# Reshaping a nanobody interface with Pantoea superoxide dismutase

The target is superoxide dismutase from Pantoea, possibly a single domain of it: MKFLVLLTPVAGRDPAEFRPYAVAEMQAVWNDYKAGALREIYFSPSPLIVSVIYETSARDELETLVARLPMVEADLLSVQIVEMGPMHSFEVLFAPTAA

The starting binder is a 123-residue nanobody: QVQLVETGGGLVQAGGSLRLSCAASGSTISDYVMGWFRQAPGKEREFVATILPSGRLTYYADSVKGRFTISRDNGKNMVYLQMHSLKPEDTAIYYCAANSRLTLRSAGGWDYWGQGTQVTVSS

Computed backbone of the complex, before any changes:
């Protein structure tokens, strides 16, 4: 199963609160990447968003991986999870023509 | 839309036990992080316990760790808080809450709240 995960700073957190977690967070991301669950990761500076593509066998596996990220575990990041599937609308390009 | 209703509160002597239940309706809770919070008179609402949608991970405030156990039954749409070794400082209104953002401990970021159930621990 494939998921888009959006990570945004919890409102009102001082940027300095994130600094102690930086190495541990990147290590966790790297380990999930090496294990094959984390596929892609991107940083957006304005608005500040980290966008992550995960592929896992089930949603509960994904939730466990994300909940264990140091900055998520510390409630420094808010998480949005979007399950993704094939873009079925492309089928309109290959539908038989009635006329 | 999730509606949450807590039951099981009451008066208990110090050292006693209670089990709180949270019944959810309107939607299944299987995709929600579920939690318990409490608020004593004149104090801010504080984190008690949180459980992931699958139940794989649980989180507790230091003040309750080892005494309280959060659990869930997604098939019955229920969340529970088993409380043991109760102390007078556990006296509060206890609230069940739900979120879909993996908020684990902070009081902000929860989408749905119950009305609360009173727990009073006498010395």
């Amino acid at each position: 199963m494939k998921f888009l995960v959006l990570l945004t700073p919890v409102a009102g957190r001082d940027p300095a609160e994130f600094r102690p977690y930086a190495v541990a967070e990147m290590q966790a991301v790297w380990n999930d990447y090496k294990a094959g669950a984390l596929r892609e990761i991107y940083f957006s500076p304005s608005p500040l968003i980290v966008s992550v593509i995960y592929e896992t066998s089930a949603r509960d596996e994904l939730e466990t991986l994300v909940a264990r990220l140091p900055m998520v575990e510390a409630d420094l990041l808010s998480v949005q999870i979007v399950e993704m599937g094939p873009m079925h609308s492309f089928e309109v390009l290959f539908a038989p023509t009635a006329a | 839309q999730v509606q949450l209703v807590e039951t099981g509160g009451g008066l208990v002597q110090a050292g006693g036990s209670l089990r709180l239940s949270c019944a959810a309706s309107g939607s299944t809770i299987s995709d929600y992080v579920m939690g318990w919070f409490r608020q004593a008179p004149g104090k801010e609402r504080e984190f008690v316990a949180t459980i992931l949608p699958s139940g794989r991970l649980t989180y507790y405030a230091d003040s309750v760790k080892g005494r309280f156990t959060i659990s869930r039954d997604n098939g019955k749409n229920m969340v529970y808080l088993q409380m043991h070794s109760l102390k007078p400082e556990d006296t509060a209104i206890y609230y069940c809450a739900a979120n879909s953002r993996l908020t684990l401990r902070s009081a902000g970021g929860w989408d749905y709240w119950g009305q609360g159930t009173q727990v009073t621990v006498s010395s």

Numbering runs sequentially along each chain. The site has two parts. The binder's CDR2 lies against a target helix carrying D60, E63, T64 and A67. Its CDR3 pairs with a target strand at V79 and reaches the acidic E73 and D75.

All structures and outcomes here are computed predictions, with no experimental check.

## Step 1: positions 52 and 106

We begin with L to I at position 52 and S to V at position 106. Binder L52 rests on target A67, and the S106 backbone hydrogen-bonds to target D75.

Given these substitutions, the binder is predicted to bind far worse than the start, which stays. No reliable placement emerges, so contacts cannot tell us which is responsible.

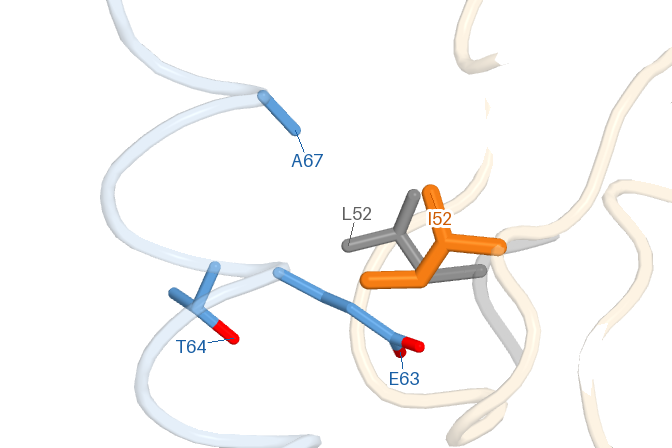
L to I at position 52 beside target E63, T64 and A67, with the old side chain gray, the new one orange and target residues blue. Here and below, any dashes link polar atoms that lie close in one sampled model; the text follows the consensus of the predictions, so the two can differ.

## Step 2: positions 53 and 104

Next come P to Y at position 53 and L to Y at position 104. The proline touches target E63, and the leucine's backbone bonds to target D75.

Computed against the start, the outcome is strongly negative, with an uncertain pose. Two bulky rings may be more than these loops can accommodate.

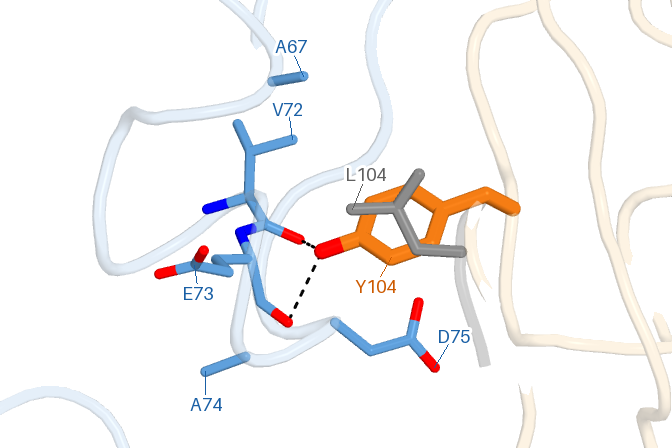
L to Y at position 104 near target V72, E73 and D75.

## Step 3: position 106

Here we have S to T at position 106, where the serine holds target D75 through its backbone.

The modelled interaction gains strength, making this the best design so far. Threonine keeps the backbone bond, adds a side-chain hydrogen bond to D75 and sits against it. Its methyl probably helps orient the hydroxyl toward the carboxylate.

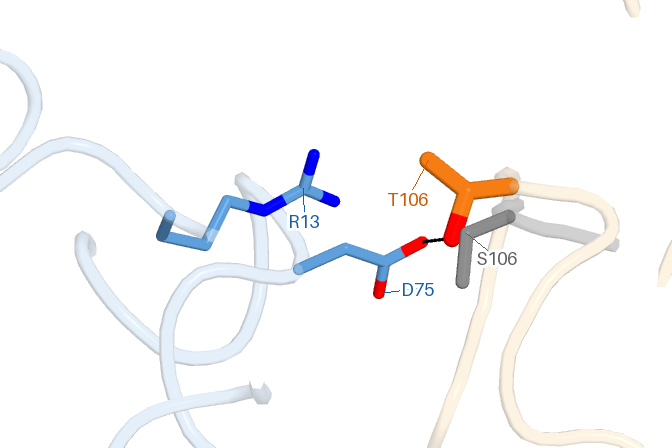
S to T at position 106 with target R13 and D75.

## Step 4: position 56

The substitution is R to M at position 56. The arginine lies against target D60 and forms a salt bridge with it.

I read the prediction as a large loss, and arginine stays. The variant has no dependable pose. Methionine is long but uncharged, suggesting that the charge pair matters.

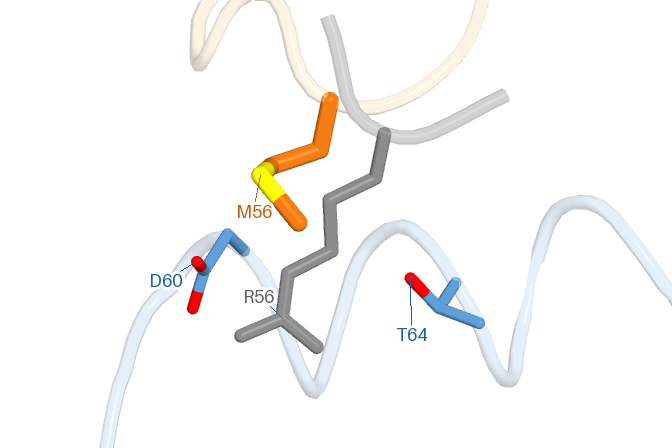
R to M at position 56 near target D60 and T64.

## Step 5: position 104

Now we try L to R at position 104, whose backbone bonds to target D75.

The bottom line is much poorer predicted binding, with no settled placement, so leucine stays. Arginine could make the same backbone bond and might seem suited to the acidic neighbours. Perhaps this side chain needs to be nonpolar, with target V72 nearby.

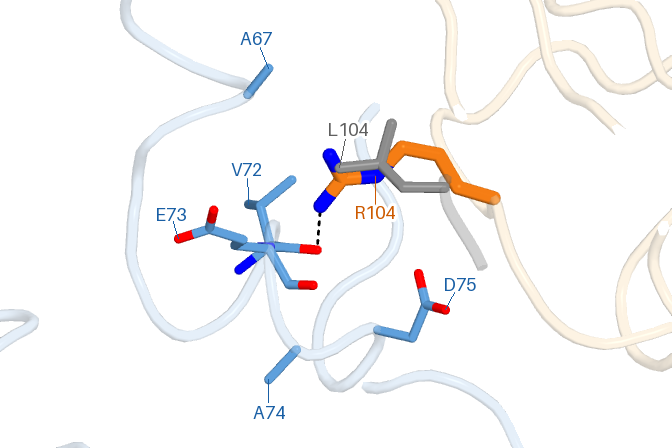
L to R at position 104 beside target V72, E73 and D75.

## Step 6: positions 54 and 102

This step pairs S to T at position 54 with L to I at position 102. The serine touches target D60, and the leucine contacts target V66 and V79.

With both, the binder is expected to bind better, and they carry forward. T54 spans target R59, D60 and E63, hydrogen-bonding to E63 through backbone and side chain. I102 pairs backbone to backbone with target V79 and nestles against V79 and I81. Plausibly, its β-branched side chain suits this strand-like geometry, though either substitution could drive the gain.

Elsewhere, binder L52 shifts from target A67 to E63, binder T103 meets target S78, and binder L57 loses its packing against target T64 and R68.

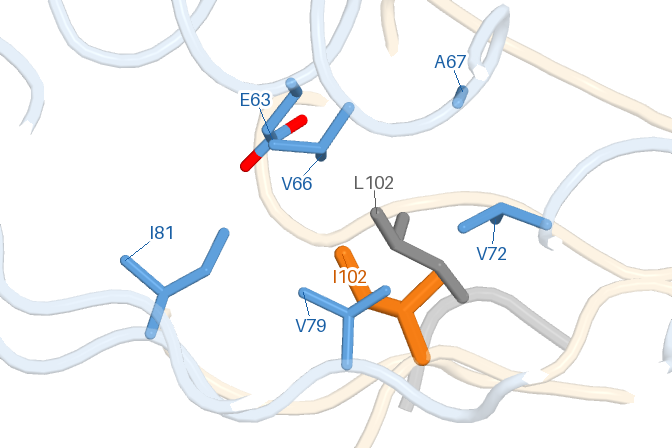
L to I at position 102 among target V66, V79 and I81.

## Step 7: positions 57 and 105

We try L to K at position 57 and R to K at position 105. The leucine only grazes target E63, T64 and A67. The arginine hydrogen-bonds to the backbone of target E73, while its own backbone bonds to target D75.

Against the best design so far, the computed outcome is sharply negative and the pose unresolved. Lysine keeps arginine's charge but may lack the reach and hydrogen-bonding geometry needed at 105. Position 57 could also contribute.

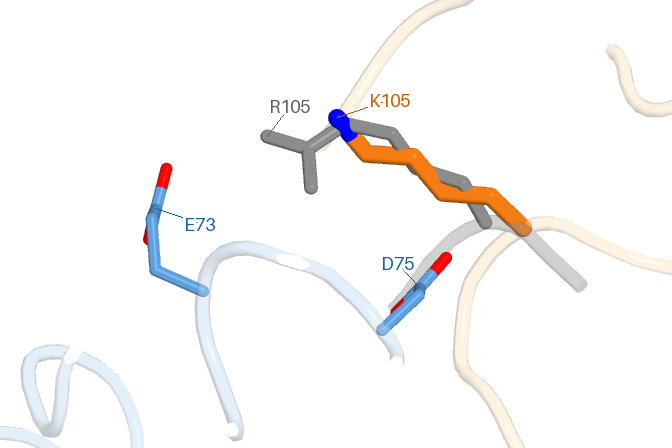
R to K at position 105, overlaid on the earlier pose, with target E73 and D75.

## Step 8: positions 54 and 106

The substitutions are T to I at position 54 and T to S at position 106. T54 contacts target R59 and D60 and hydrogen-bonds to E63. In the current model, T106 holds target D75 through its backbone.

The predicted interaction loses strength, so both threonines stay. I54 covers the same helix residues but loses the E63 hydrogen bonds, and a salt bridge between binder D31 and target R59 disappears. S106 keeps its backbone bond. The missing hydroxyl at 54 is a likely cost, but this also undoes step 3.

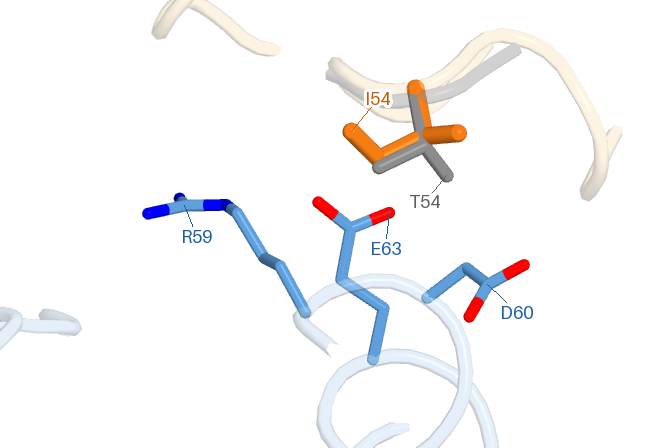
T to I at position 54 against target R59, D60 and E63.

## Step 9: positions 102 and 105

Next are I to F at position 102 and R to Y at position 105. The isoleucine engages target V79 and I81, and the arginine bonds to target E73 and D75.

As I see it, this is a large predicted loss, with no trustworthy complex. Aromatic bulk might disturb the strand pairing, or the arginine may be missed.

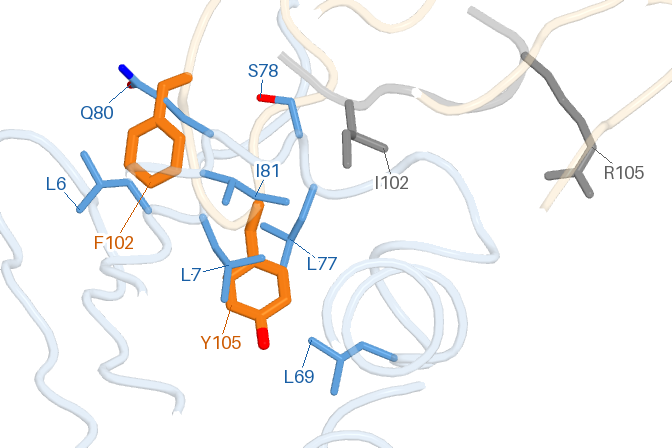
I to F at position 102 and R to Y at position 105, overlaid on the earlier pose, with target L77, S78, Q80 and I81.

## Step 10: positions 56 and 105

Here R to Y at position 56 accompanies R to Y at position 105. The first arginine pairs with target D60, the second with target E73 and D75.

The upshot is far poorer computed binding and an undetermined pose. Removing positive charge from both acidic patches probably costs more than tyrosine can repay.

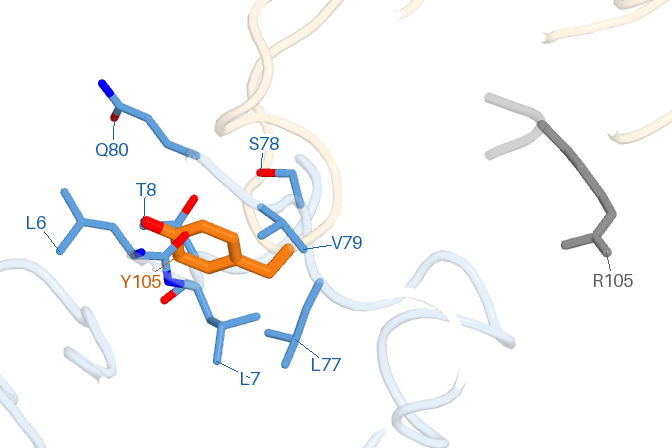
R to Y at position 105, superposed on the earlier pose, with target T8, S78, V79 and Q80.

## Step 11: positions 52 and 56

We combine L to Y at position 52 with R to N at position 56. The leucine leans on target E63, and the arginine bridges to target D60.

Given this pair, the binder is predicted to bind much worse and cannot be placed reliably. Short, neutral asparagine cannot replace the salt bridge, and tyrosine may add crowding.

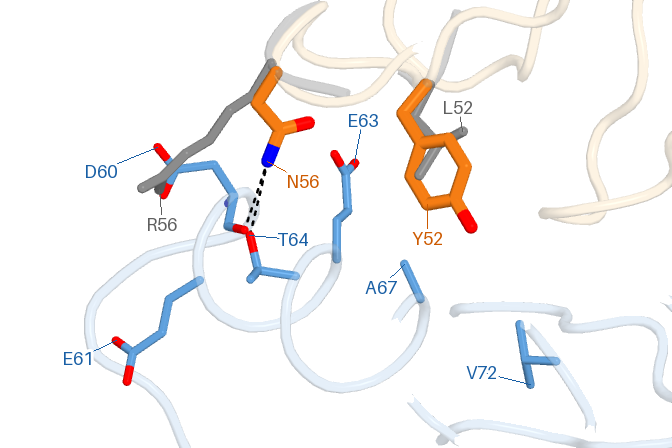
R to N at position 56 and L to Y at position 52 near target D60, E63, T64 and A67.

## Step 12: positions 56 and 103

Now come R to E at position 56 and T to Y at position 103. The old residues contact target D60 and S78, respectively.

The computed result falls far below the best design so far, without a clear binding mode. Glutamate would likely repel D60, which leaves the tyrosine's effect unknown.

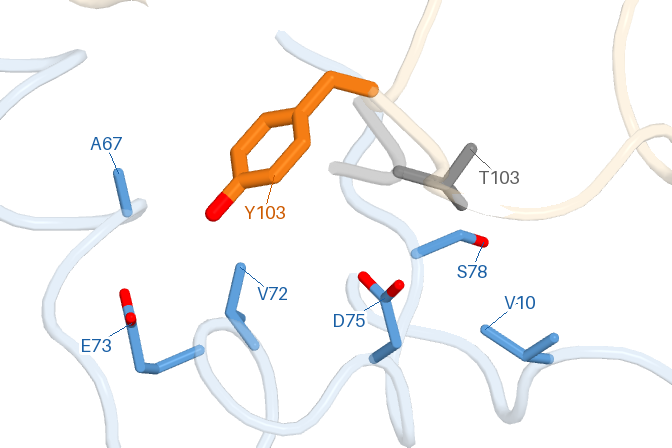
T to Y at position 103, overlaid on the earlier pose, near target V10, D75 and S78.

## Step 13: positions 52 and 104

This step makes L to I at position 52 and L to N at position 104. L52 touches target E63, while L104 now rests on target V72 and keeps its backbone bond to D75.

The modelled interaction weakens greatly, and its geometry is uncertain. Asparagine may forfeit the nonpolar contact with V72, although isoleucine at 52 also featured in the loss at step 1.

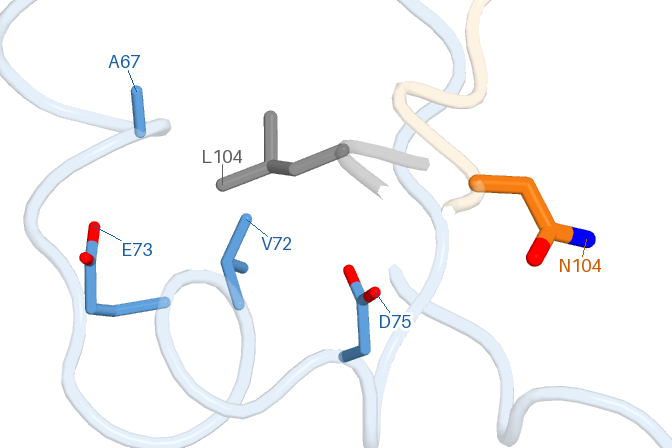
L to N at position 104, superposed on the earlier pose, with target V72, E73 and D75.

## Step 14: positions 56 and 101

We try R to E at position 56 with R to V at position 101. R56 pairs with target D60, and R101 hydrogen-bonds to target T8, S78 and Q80.

To my eye, the prediction is a heavy loss, with no convincing placement. Charge reversal at 56 could suffice, and valine also lacks side-chain hydrogen-bond donors.

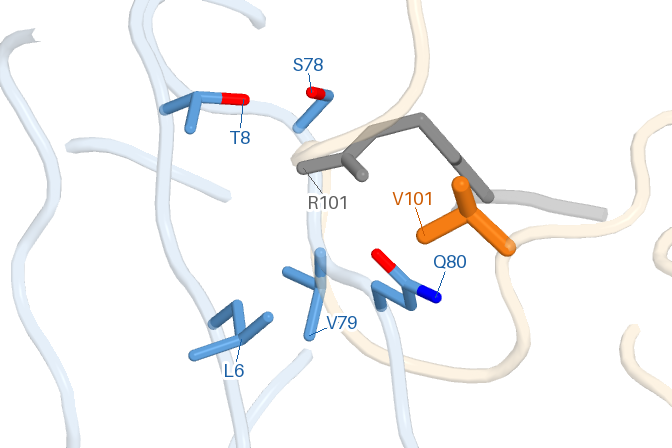
R to V at position 101, overlaid on the earlier pose, with target T8, S78 and Q80.

## Step 15: positions 102 and 103

The substitutions are I to M at position 102 and T to N at position 103. I102 pairs with the backbone of target V79 and touches I81, while T103 meets target S78.

The net result is far poorer predicted binding. M102 contacts target V66, A67 and V79, giving up I81 and the backbone bond, which passes to binder R101. N103 leaves S78 and merely brushes target V10 and D75. Binder L57 regains target T64, and binder L52 loses target E63. This partly reverses the rearrangement of step 6, perhaps because both CDR3 positions lose their β-branching.

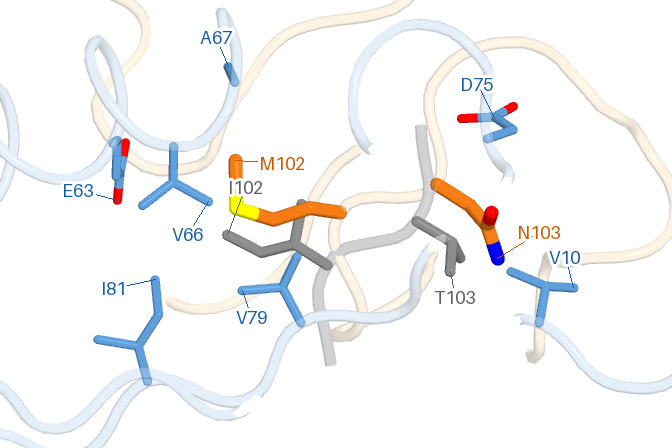
I to M at position 102 and T to N at position 103 with target V10, V66, D75, V79 and I81.

## Step 16: positions 57 and 103

Next are L to N at position 57 and T to V at position 103. The leucine skims the target helix around T64, and the threonine lies against target S78.

With these, the binder is expected to bind better, and both are kept. N57 hydrogen-bonds to T64, while V103 preserves the S78 contact with a threonine-like shape. The new bond is an appealing explanation, but neither substitution is tested alone.

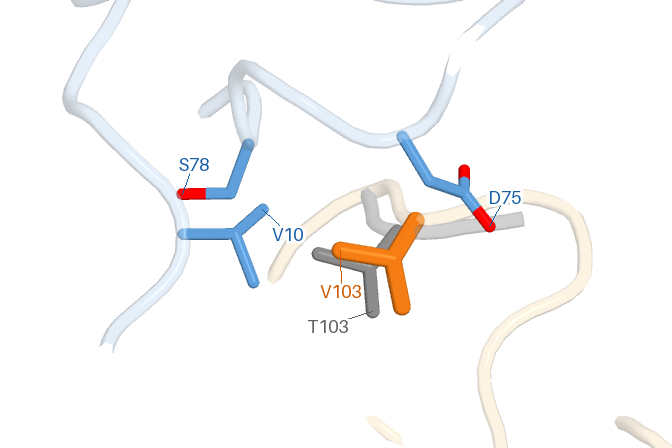
T to V at position 103 near target V10, D75 and S78.

## Step 17: positions 28 and 109

Here we have T to S at position 28, in CDR1, and G to A at position 109, in CDR3. Neither old residue contacts the target consistently.

Computed against the best design so far, the outcome is positive, and both carry forward. S28 still has no steady contact, and A109 only grazes target V10, so the contacts do not explain the gain.

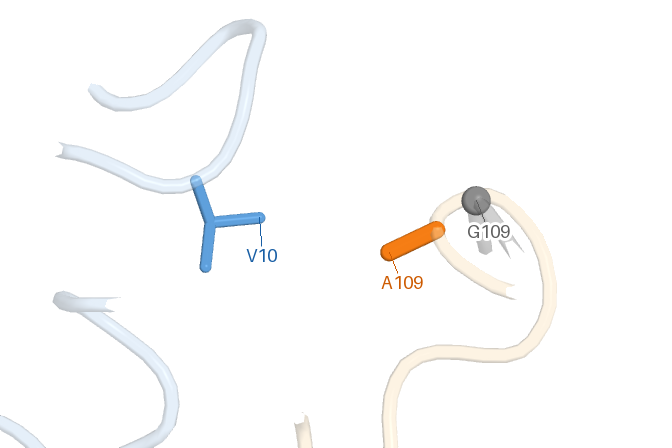
G to A at position 109 beside target V10.

## What this target wants from a binder

The best design overall comes from step 17 and is predicted to bind far better than the start. It carries the new residues S28, T54, N57, I102, V103, T106 and A109.

Its sequence is: QVQLVETGGGLVQAGGSLRLSCAASGSSISDYVMGWFRQAPGKEREFVATILPTGRNTYYADSVKGRFTISRDNGKNMVYLQMHSLKPEDTAIYYCAANSRIVLRTAGAWDYWGQGTQVTVSS

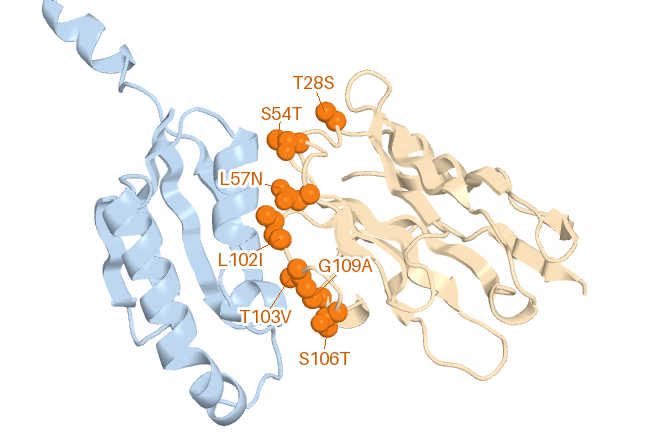
The final complex, with the target pale blue, the binder pale orange and side chains that differ from the start as orange spheres.

Along the helix, the predictions favor complementary charge and compact polar side chains: arginine at binder position 56 for target D60, threonine at 54 for target E63, and asparagine at 57 for target T64. Binder L52 and P53 rest against E63, and binder D31 pairs with target R59.

Along the strand, they favor β-branched residues at 102 and 103, with isoleucine making the backbone bond to target V79. Binder R101 supplies hydrogen bonds to target T8, S78 and Q80.

Around target D75, they favor backbone bonds from binder positions 104 to 106. The preferred side chains are leucine at 104, arginine at 105 for a salt bridge to target E73, and threonine at 106 for hydrogen bonds to target R13 and D75.

The clearest things to avoid are losing the arginine at 56 and introducing one at 104. Aromatic substitutions in the contact loops also fare badly in the predictions, as do replacements at 52 and 105, though all of these are seen only in pairs.